Researcher: Which surface does the binder cover? The target is the gamma subunit of sarcosine oxidase, and the starting design is a 72-residue minibinder.

Target: MFESRIASPFAGESDAIASLGPIGRAVLRCREADIGSISDKLGIALPRAACRSESNGPSSALWLGPDEWLLLHADLQDDWVSRLAAHLEGELCSLVDVSHRQVALAVQGARAAEILASGCALDLSPRAFPVGMCTRTMFARAEVVLWRTGSMSFHLDVWRSFARYVEALLREAESEN

Starting binder: GKRKLLMDKFAKYMIEEYEEIEAEYKEYLKNRDKLSPKELKIMKDLEEEMIEMKNFFKTEDKDIYDYLFVNR

In silico complex, binder last:
Amino acid sequence: MFESRIASPFAGESDAIASLGPIGRAVLRCREADIGSISDKLGIALPRAACRSESNGPSSALWLGPDEWLLLHADLQDDWVSRLAAHLEGELCSLVDVSHRQVALAVQGARAAEILASGCALDLSPRAFPVGMCTRTMFARAEVVLWRTGSMSFHLDVWRSFARYVEALLREAESEN
Amino acid sequence: GKRKLLMDKFAKYMIEEYEEIEAEYKEYLKNRDKLSPKELKIMKDLEEEMIEMKNFFKTEDKDIYDYLFVNR
Repeated sequence: MFESRIASPFAGESDAIASLGPIGRAVLRCREADIGSISDKLGIALPRAACRSESNGPSSALWLGPDEWLLLHADLQDDWVSRLAAHLEGELCSLVDVSHRQVALAVQGARAAEILASGCALDLSPRAFPVGMCTRTMFARAEVVLWRTGSMSFHLDVWRSFARYVEALLREAESEN
Repeated sequence: GKRKLLMDKFAKYMIEEYEEIEAEYKEYLKNRDKLSPKELKIMKDLEEEMIEMKNFFKTEDKDIYDYLFVNR
């Protein structure tokens, strides 16, 4: 039986690059008019400002577009997305569970931005990409969600199919210093 | 051929990933009648990922597409 790729997609150890392990993920889409009531029912304030994020304990909401958020939960729980869906009963929205479709990587430490710059064209200086900023962007040939979680830490969310490619490139950039 | 294509890093990792996803999917499919609702969702997610990868390769990397879907 194959081991789950979400649980252990990486070989070797690194101080700068780590798998975050299985986390809950859902894509939420709703109209602007419904953001307030949906936020109240979720218990997470959906960010209204472009490319910003909000967190409440183990849960976070990342703005990906005017009507789209990526919802993350630190631990994968079988029923987390179904509980969110129950809370949103009656709301005009779309909630899609993508927990098993994406993989999370952390890139951290003093070289985090440098390592990411090997495949990401964005200006990753703290002024241009402050803590809490998130966006859909490219890392080499892979689309990722890039999120700055601290002064020297980033979260990458990447489609499962691209995860090995992205990790390999990150480790190569790390080793090239 | 396969050797030349696999020296391309992108192709190497994407082909390996597709083949692993495909193997996992086939294992779920073999046991379809015994799967829990959670496992059925995982199997569906794997199938959708394979379709998405096939479509991606068809438009963005014909060499990978031909290797996996025409010449295999």

Modeller: Its second and third helices lie across a target helix bearing F162 and Y165, with target arginines R101, R141, R160 and R164 around the site. Structures and outcomes here all come from prediction, and none is measured. Each mutant is compared with the template, the best binder so far.

Researcher: What do F10D and E20D, both in the binder's second helix, do?

Modeller: Predicted affinity falls sharply, with no reliable binding pose. F10 rests against target R141, F162 and Y165, while E20 forms a salt bridge with target R164. Aspartate could keep that bridge but cannot replace an aromatic ring, making F10D the likelier cause.

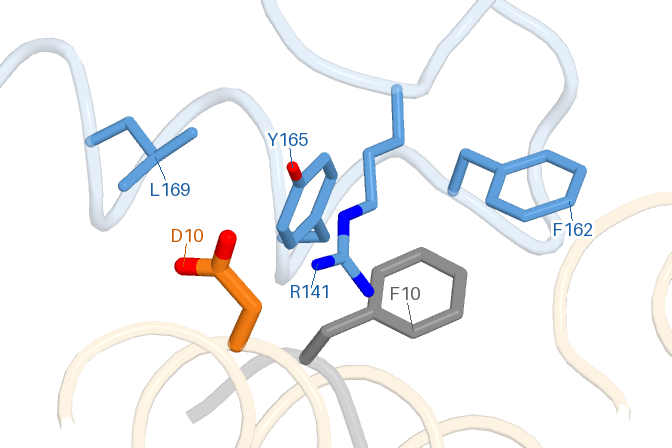
F10D near target R141, F162, Y165 and L169, with the old side chain gray, the new one orange and target residues blue. The close-ups each come from a single predicted structure, whose polar contacts are dashed; the discussion ignores those that don't recur across predictions.

Researcher: And F10L with F56R?

Modeller: This mutant underperforms badly in silico. L10 reaches target Y165 and L169 but lacks the ring's contacts with R141 and F162. In the third helix, R56 still touches target F162 and hydrogen-bonds to S161, yet it brings positive charge toward an arginine-rich surface. Either mutation could be responsible.

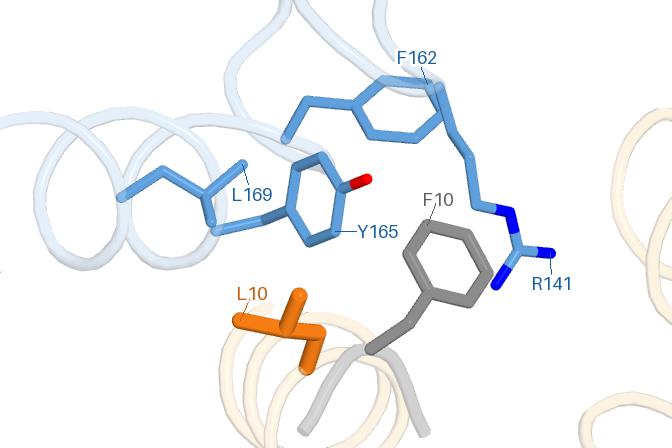
F10L with target R141, F162, Y165 and L169.

Researcher: How about M14R and I42V?

Modeller: They are expected to hurt greatly, and the model cannot place the binder with confidence. M14 nestles against target S161 and F162, whereas I42 has no stable contact. Burying a charge in place of methionine is the more plausible problem.

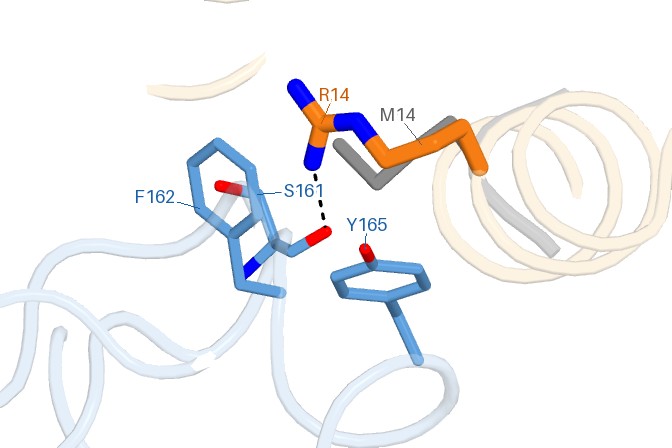
M14R with target S161, F162 and Y165.

Researcher: What happens with F10M and I42L?

Modeller: Binding is predicted to weaken drastically, again without a trustworthy pose. I42L is a mild exchange at a position making no lasting contact. Methionine is hydrophobic but flexible, so I suspect it cannot replace F10's flat face against the target's aromatic rings.

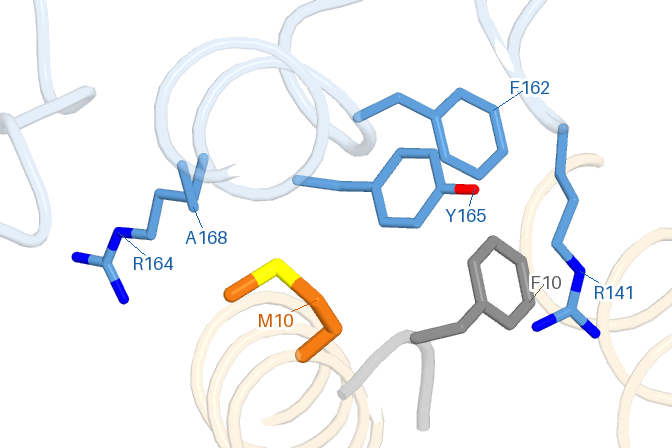
F10M with target R141, F162, R164, Y165 and A168.

Researcher: What about K9R with E48Q?

Modeller: Predicted affinity is essentially unchanged. R9 keeps the lysine's salt bridge to target E172 and adds contact with L169. Q48 stays against target R101 but loses the charge pairing. Either both matter little or they offset each other.

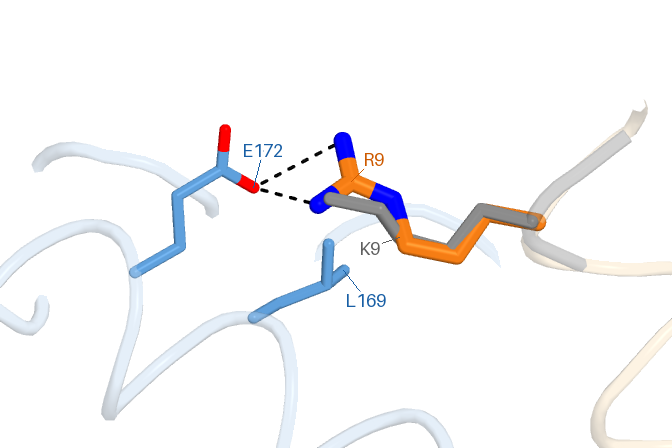
K9R with target L169 and E172.

Researcher: And K9I with E20D?

Modeller: That mutant outperforms the template in silico and replaces it. I9 gives up the bridge to target E172 and grazes Y165 and L169, perhaps extending the hydrophobic patch. The shorter D20 still pairs with target R164, and binder Y13 gains contact with the target's own F10. The credit cannot be divided, but tolerance of D20 points further toward F10D as the earlier culprit.

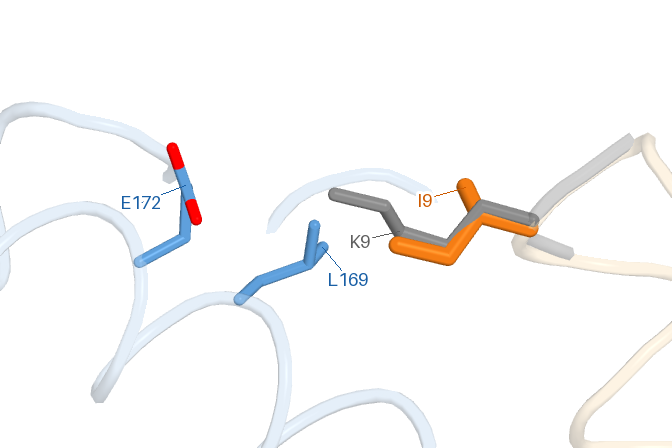
K9I with target L169 and E172.

Researcher: How do K41R and E48D compare, in the third helix?

Modeller: They are computed to be neutral, so the template stays. R41 loses the lysine's contact with target D97, and D48 only brushes target R101 where glutamate made a salt bridge. That bridge again looks dispensable.

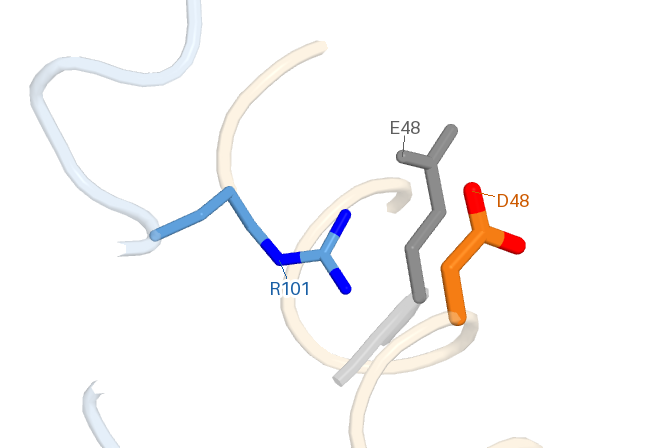
E48D with target R101.

Researcher: What if the charges are reversed, with E17K and E48R?

Modeller: Predicted affinity falls. E17's bridge to target R164 gives way to a lysine near R160 and R164, while R48 confronts target R101. The binder shifts, and its E24 and K38 lose bridges to target R160 and D78. Repulsion between like charges is a reasonable explanation, though neither mutation is isolated.

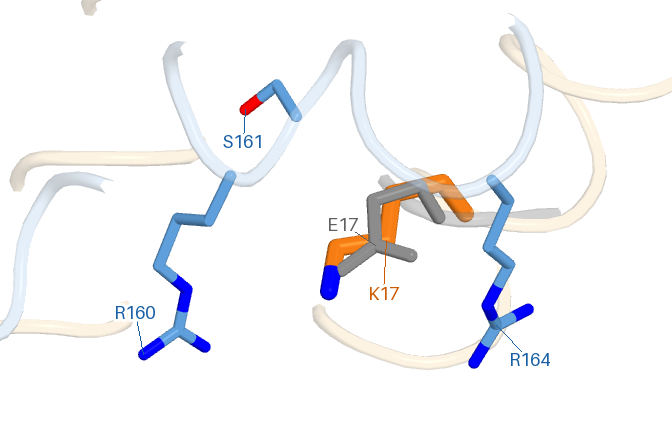
E17K with target R160, S161 and R164.

Researcher: What comes of E39I and D61E?

Modeller: The pair is computed to be unfavorable. I39 loses a faint contact with target M1 and F2, and E61, in a loop, retains the bridge to target R141. Binder Y13 also leaves target F10. These small differences do not clearly explain the decline.

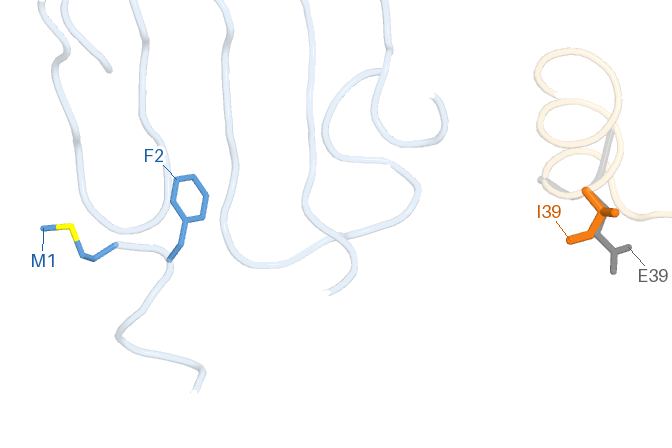
E39I with target M1 and F2.

Researcher: And F10L combined with E52M?

Modeller: It is predicted to weaken binding severely. L10 trades target R141 and F162 for A168 and L169. M52 lies against target W159 and F162 but cannot form glutamate's bridge to R101. The binder moves, taking its Y13 off target Y165 and A168. Every F10 replacement has accompanied a large predicted loss, suggesting that its ring anchors the pose, although each came with another mutation.

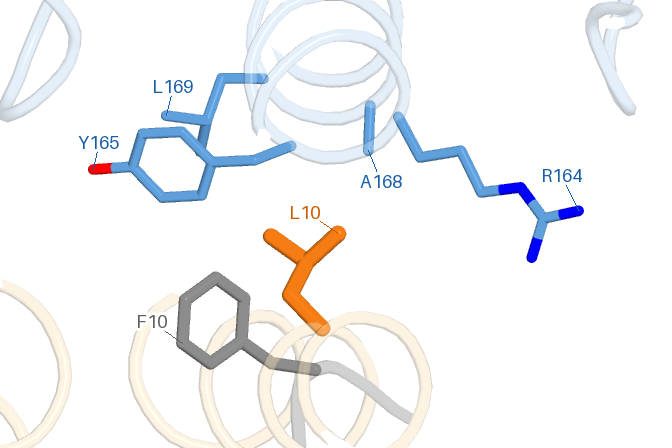
F10L with target R164, Y165, A168 and L169, the old binder overlaid on the new pose.

Researcher: How does E49I with M53Y fare?

Modeller: It underperforms in silico. In the template, E49 pairs with target R101 and hydrogen-bonds to the side chain and backbone of S161. Isoleucine can only lean on R101 and R160. Y53 keeps methionine's contact with target S161 and adds a hydrogen bond to its backbone, which may not repay the lost polar network.

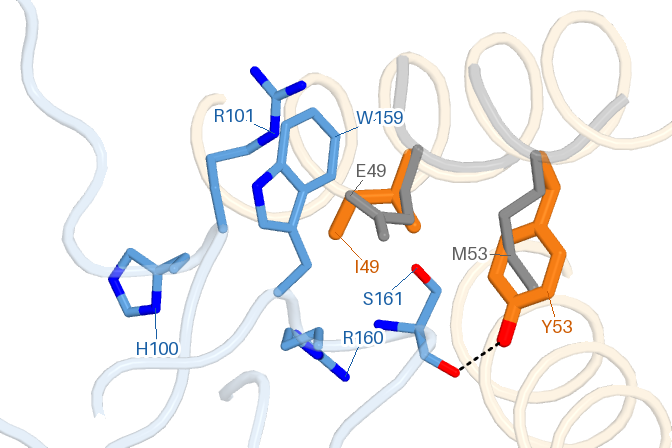
E49I and M53Y with target H100, R101, W159, R160 and S161.

Researcher: What about two tyrosines, E27Y and D45Y?

Modeller: Predicted affinity rises, and this becomes the template. Where D45 touched target R101, Y45 settles against F2 and H100, both suitable partners for an aromatic ring. Y27 loses the glutamate's contact with target F2. Binder E52 gains contact with target W159, and E60 a backbone hydrogen bond to R141, while E24 and K38 lose their bridges. Y45 seems the likelier contributor, but it is not tested alone.

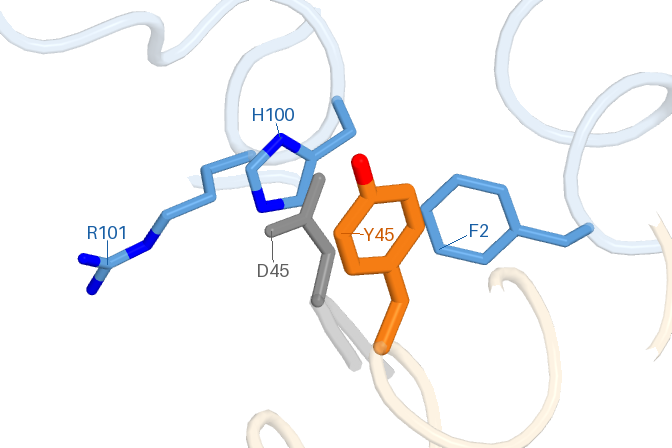
D45Y with target F2, H100 and R101.

Researcher: And I21V with I42D?

Modeller: They are expected to help, and both carry forward. V21, in the second helix, still skims target R5 but no longer S161. D42 drops the contact isoleucine has with target F2 in this template. Binder E49 exchanges its bond to the backbone of target S161 for a bridge to R160. Extra negative charge may suit this basic surface, but the mutated residues' own contacts do not explain the gain.

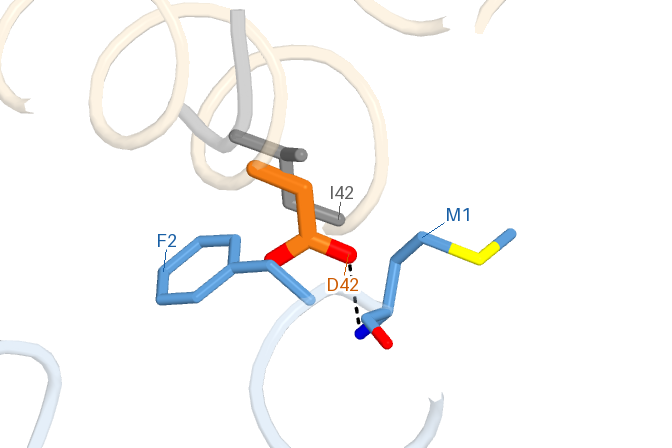
I42D with target M1 and F2.

Researcher: What do K4E and L46A do?

Modeller: The mutant matches the template in silico and is not kept. Position 4, in the binder's first helix, has no consistent target contact with either charge. Alanine at 46 removes only a marginal contact with target R5.

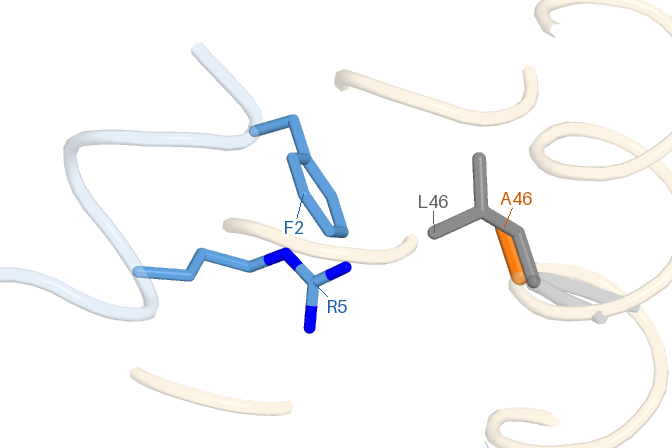
L46A with target F2 and R5.

Researcher: How about M14K with E24Q?

Modeller: Predicted affinity falls steeply, and no dependable pose emerges. Lysine replaces the methionine lying on target S161 and F162, and glutamine cannot keep the salt bridge E24 now makes with target R5. Together with M14R, this suggests that position 14 tolerates positive charge poorly, though E24Q may contribute.

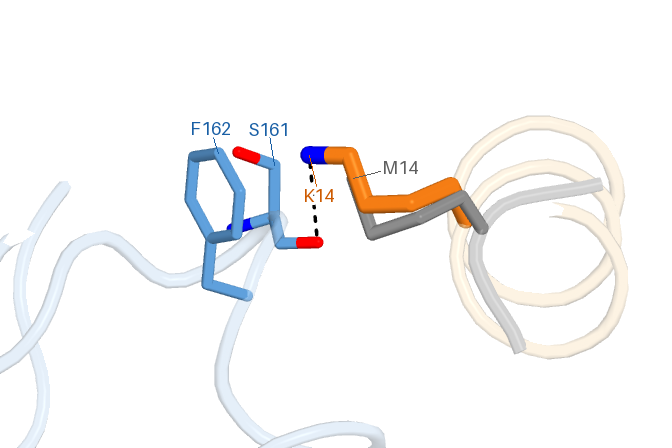
M14K with target S161 and F162.

Researcher: And P37K with L46A?

Modeller: They are expected to make no real difference, and the template stands. Neither proline nor lysine at 37 engages the target. A46 again loses the light touch on target R5, while binder V21 sits more firmly against it. L46 appears to add little.

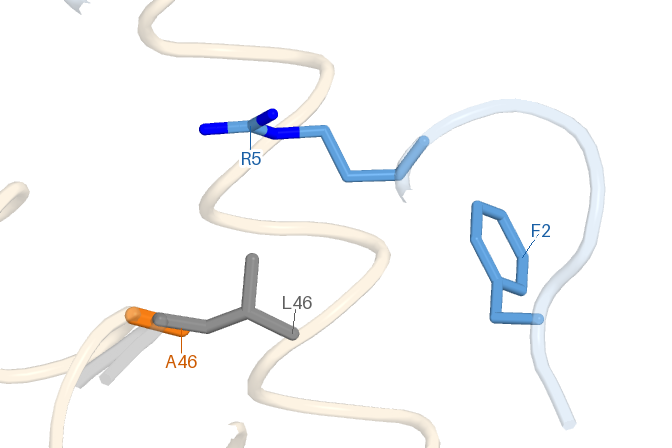
L46A with target F2 and R5.

Researcher: Which design is best overall?

Modeller: The one carrying K9I, D45Y, E27Y, E20D, I21V and I42D. It far outperforms the starting design in silico, with a confidently predicted interface.

Final binder: GKRKLLMDIFAKYMIEEYEDVEAEYKYYLKNRDKLSPKELKDMKYLEEEMIEMKNFFKTEDKDIYDYLFVNR

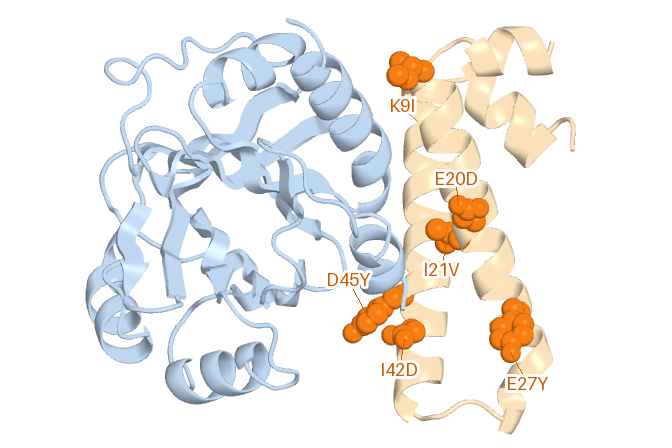
The final complex, with the target pale blue, the binder pale orange and side chains that differ from the start as orange spheres.

Researcher: So what does this target want from a binder?

Modeller: The predictions favor a hydrophobic center ringed by acids. At the center, binder F10 covers target R141, F162 and Y165, and M14 lies on S161 and F162. Binder Y13, M53 and F56 complete that packing. At the edges, the favored design has hydrophobic I9 against target L169 and aromatic Y45 against H100.

Acidic side chains meet the target's arginines: E17 pairs with R160 and R164, D20 with R164, E24 with R5, E52 with R101 and D61 with R141. Binder E49 both pairs with target R160 and hydrogen-bonds to S161. Binder positions 4, 37 and 46 look permissive, and 48 accepts glutamine or aspartate.

Since the mutations come in pairs, individual roles remain inferences. Still, the predictions argue against replacing the ring at binder position 10, putting positive charge at 14 or facing the arginines, and exchanging the acids at 49 and 52 for hydrophobic side chains.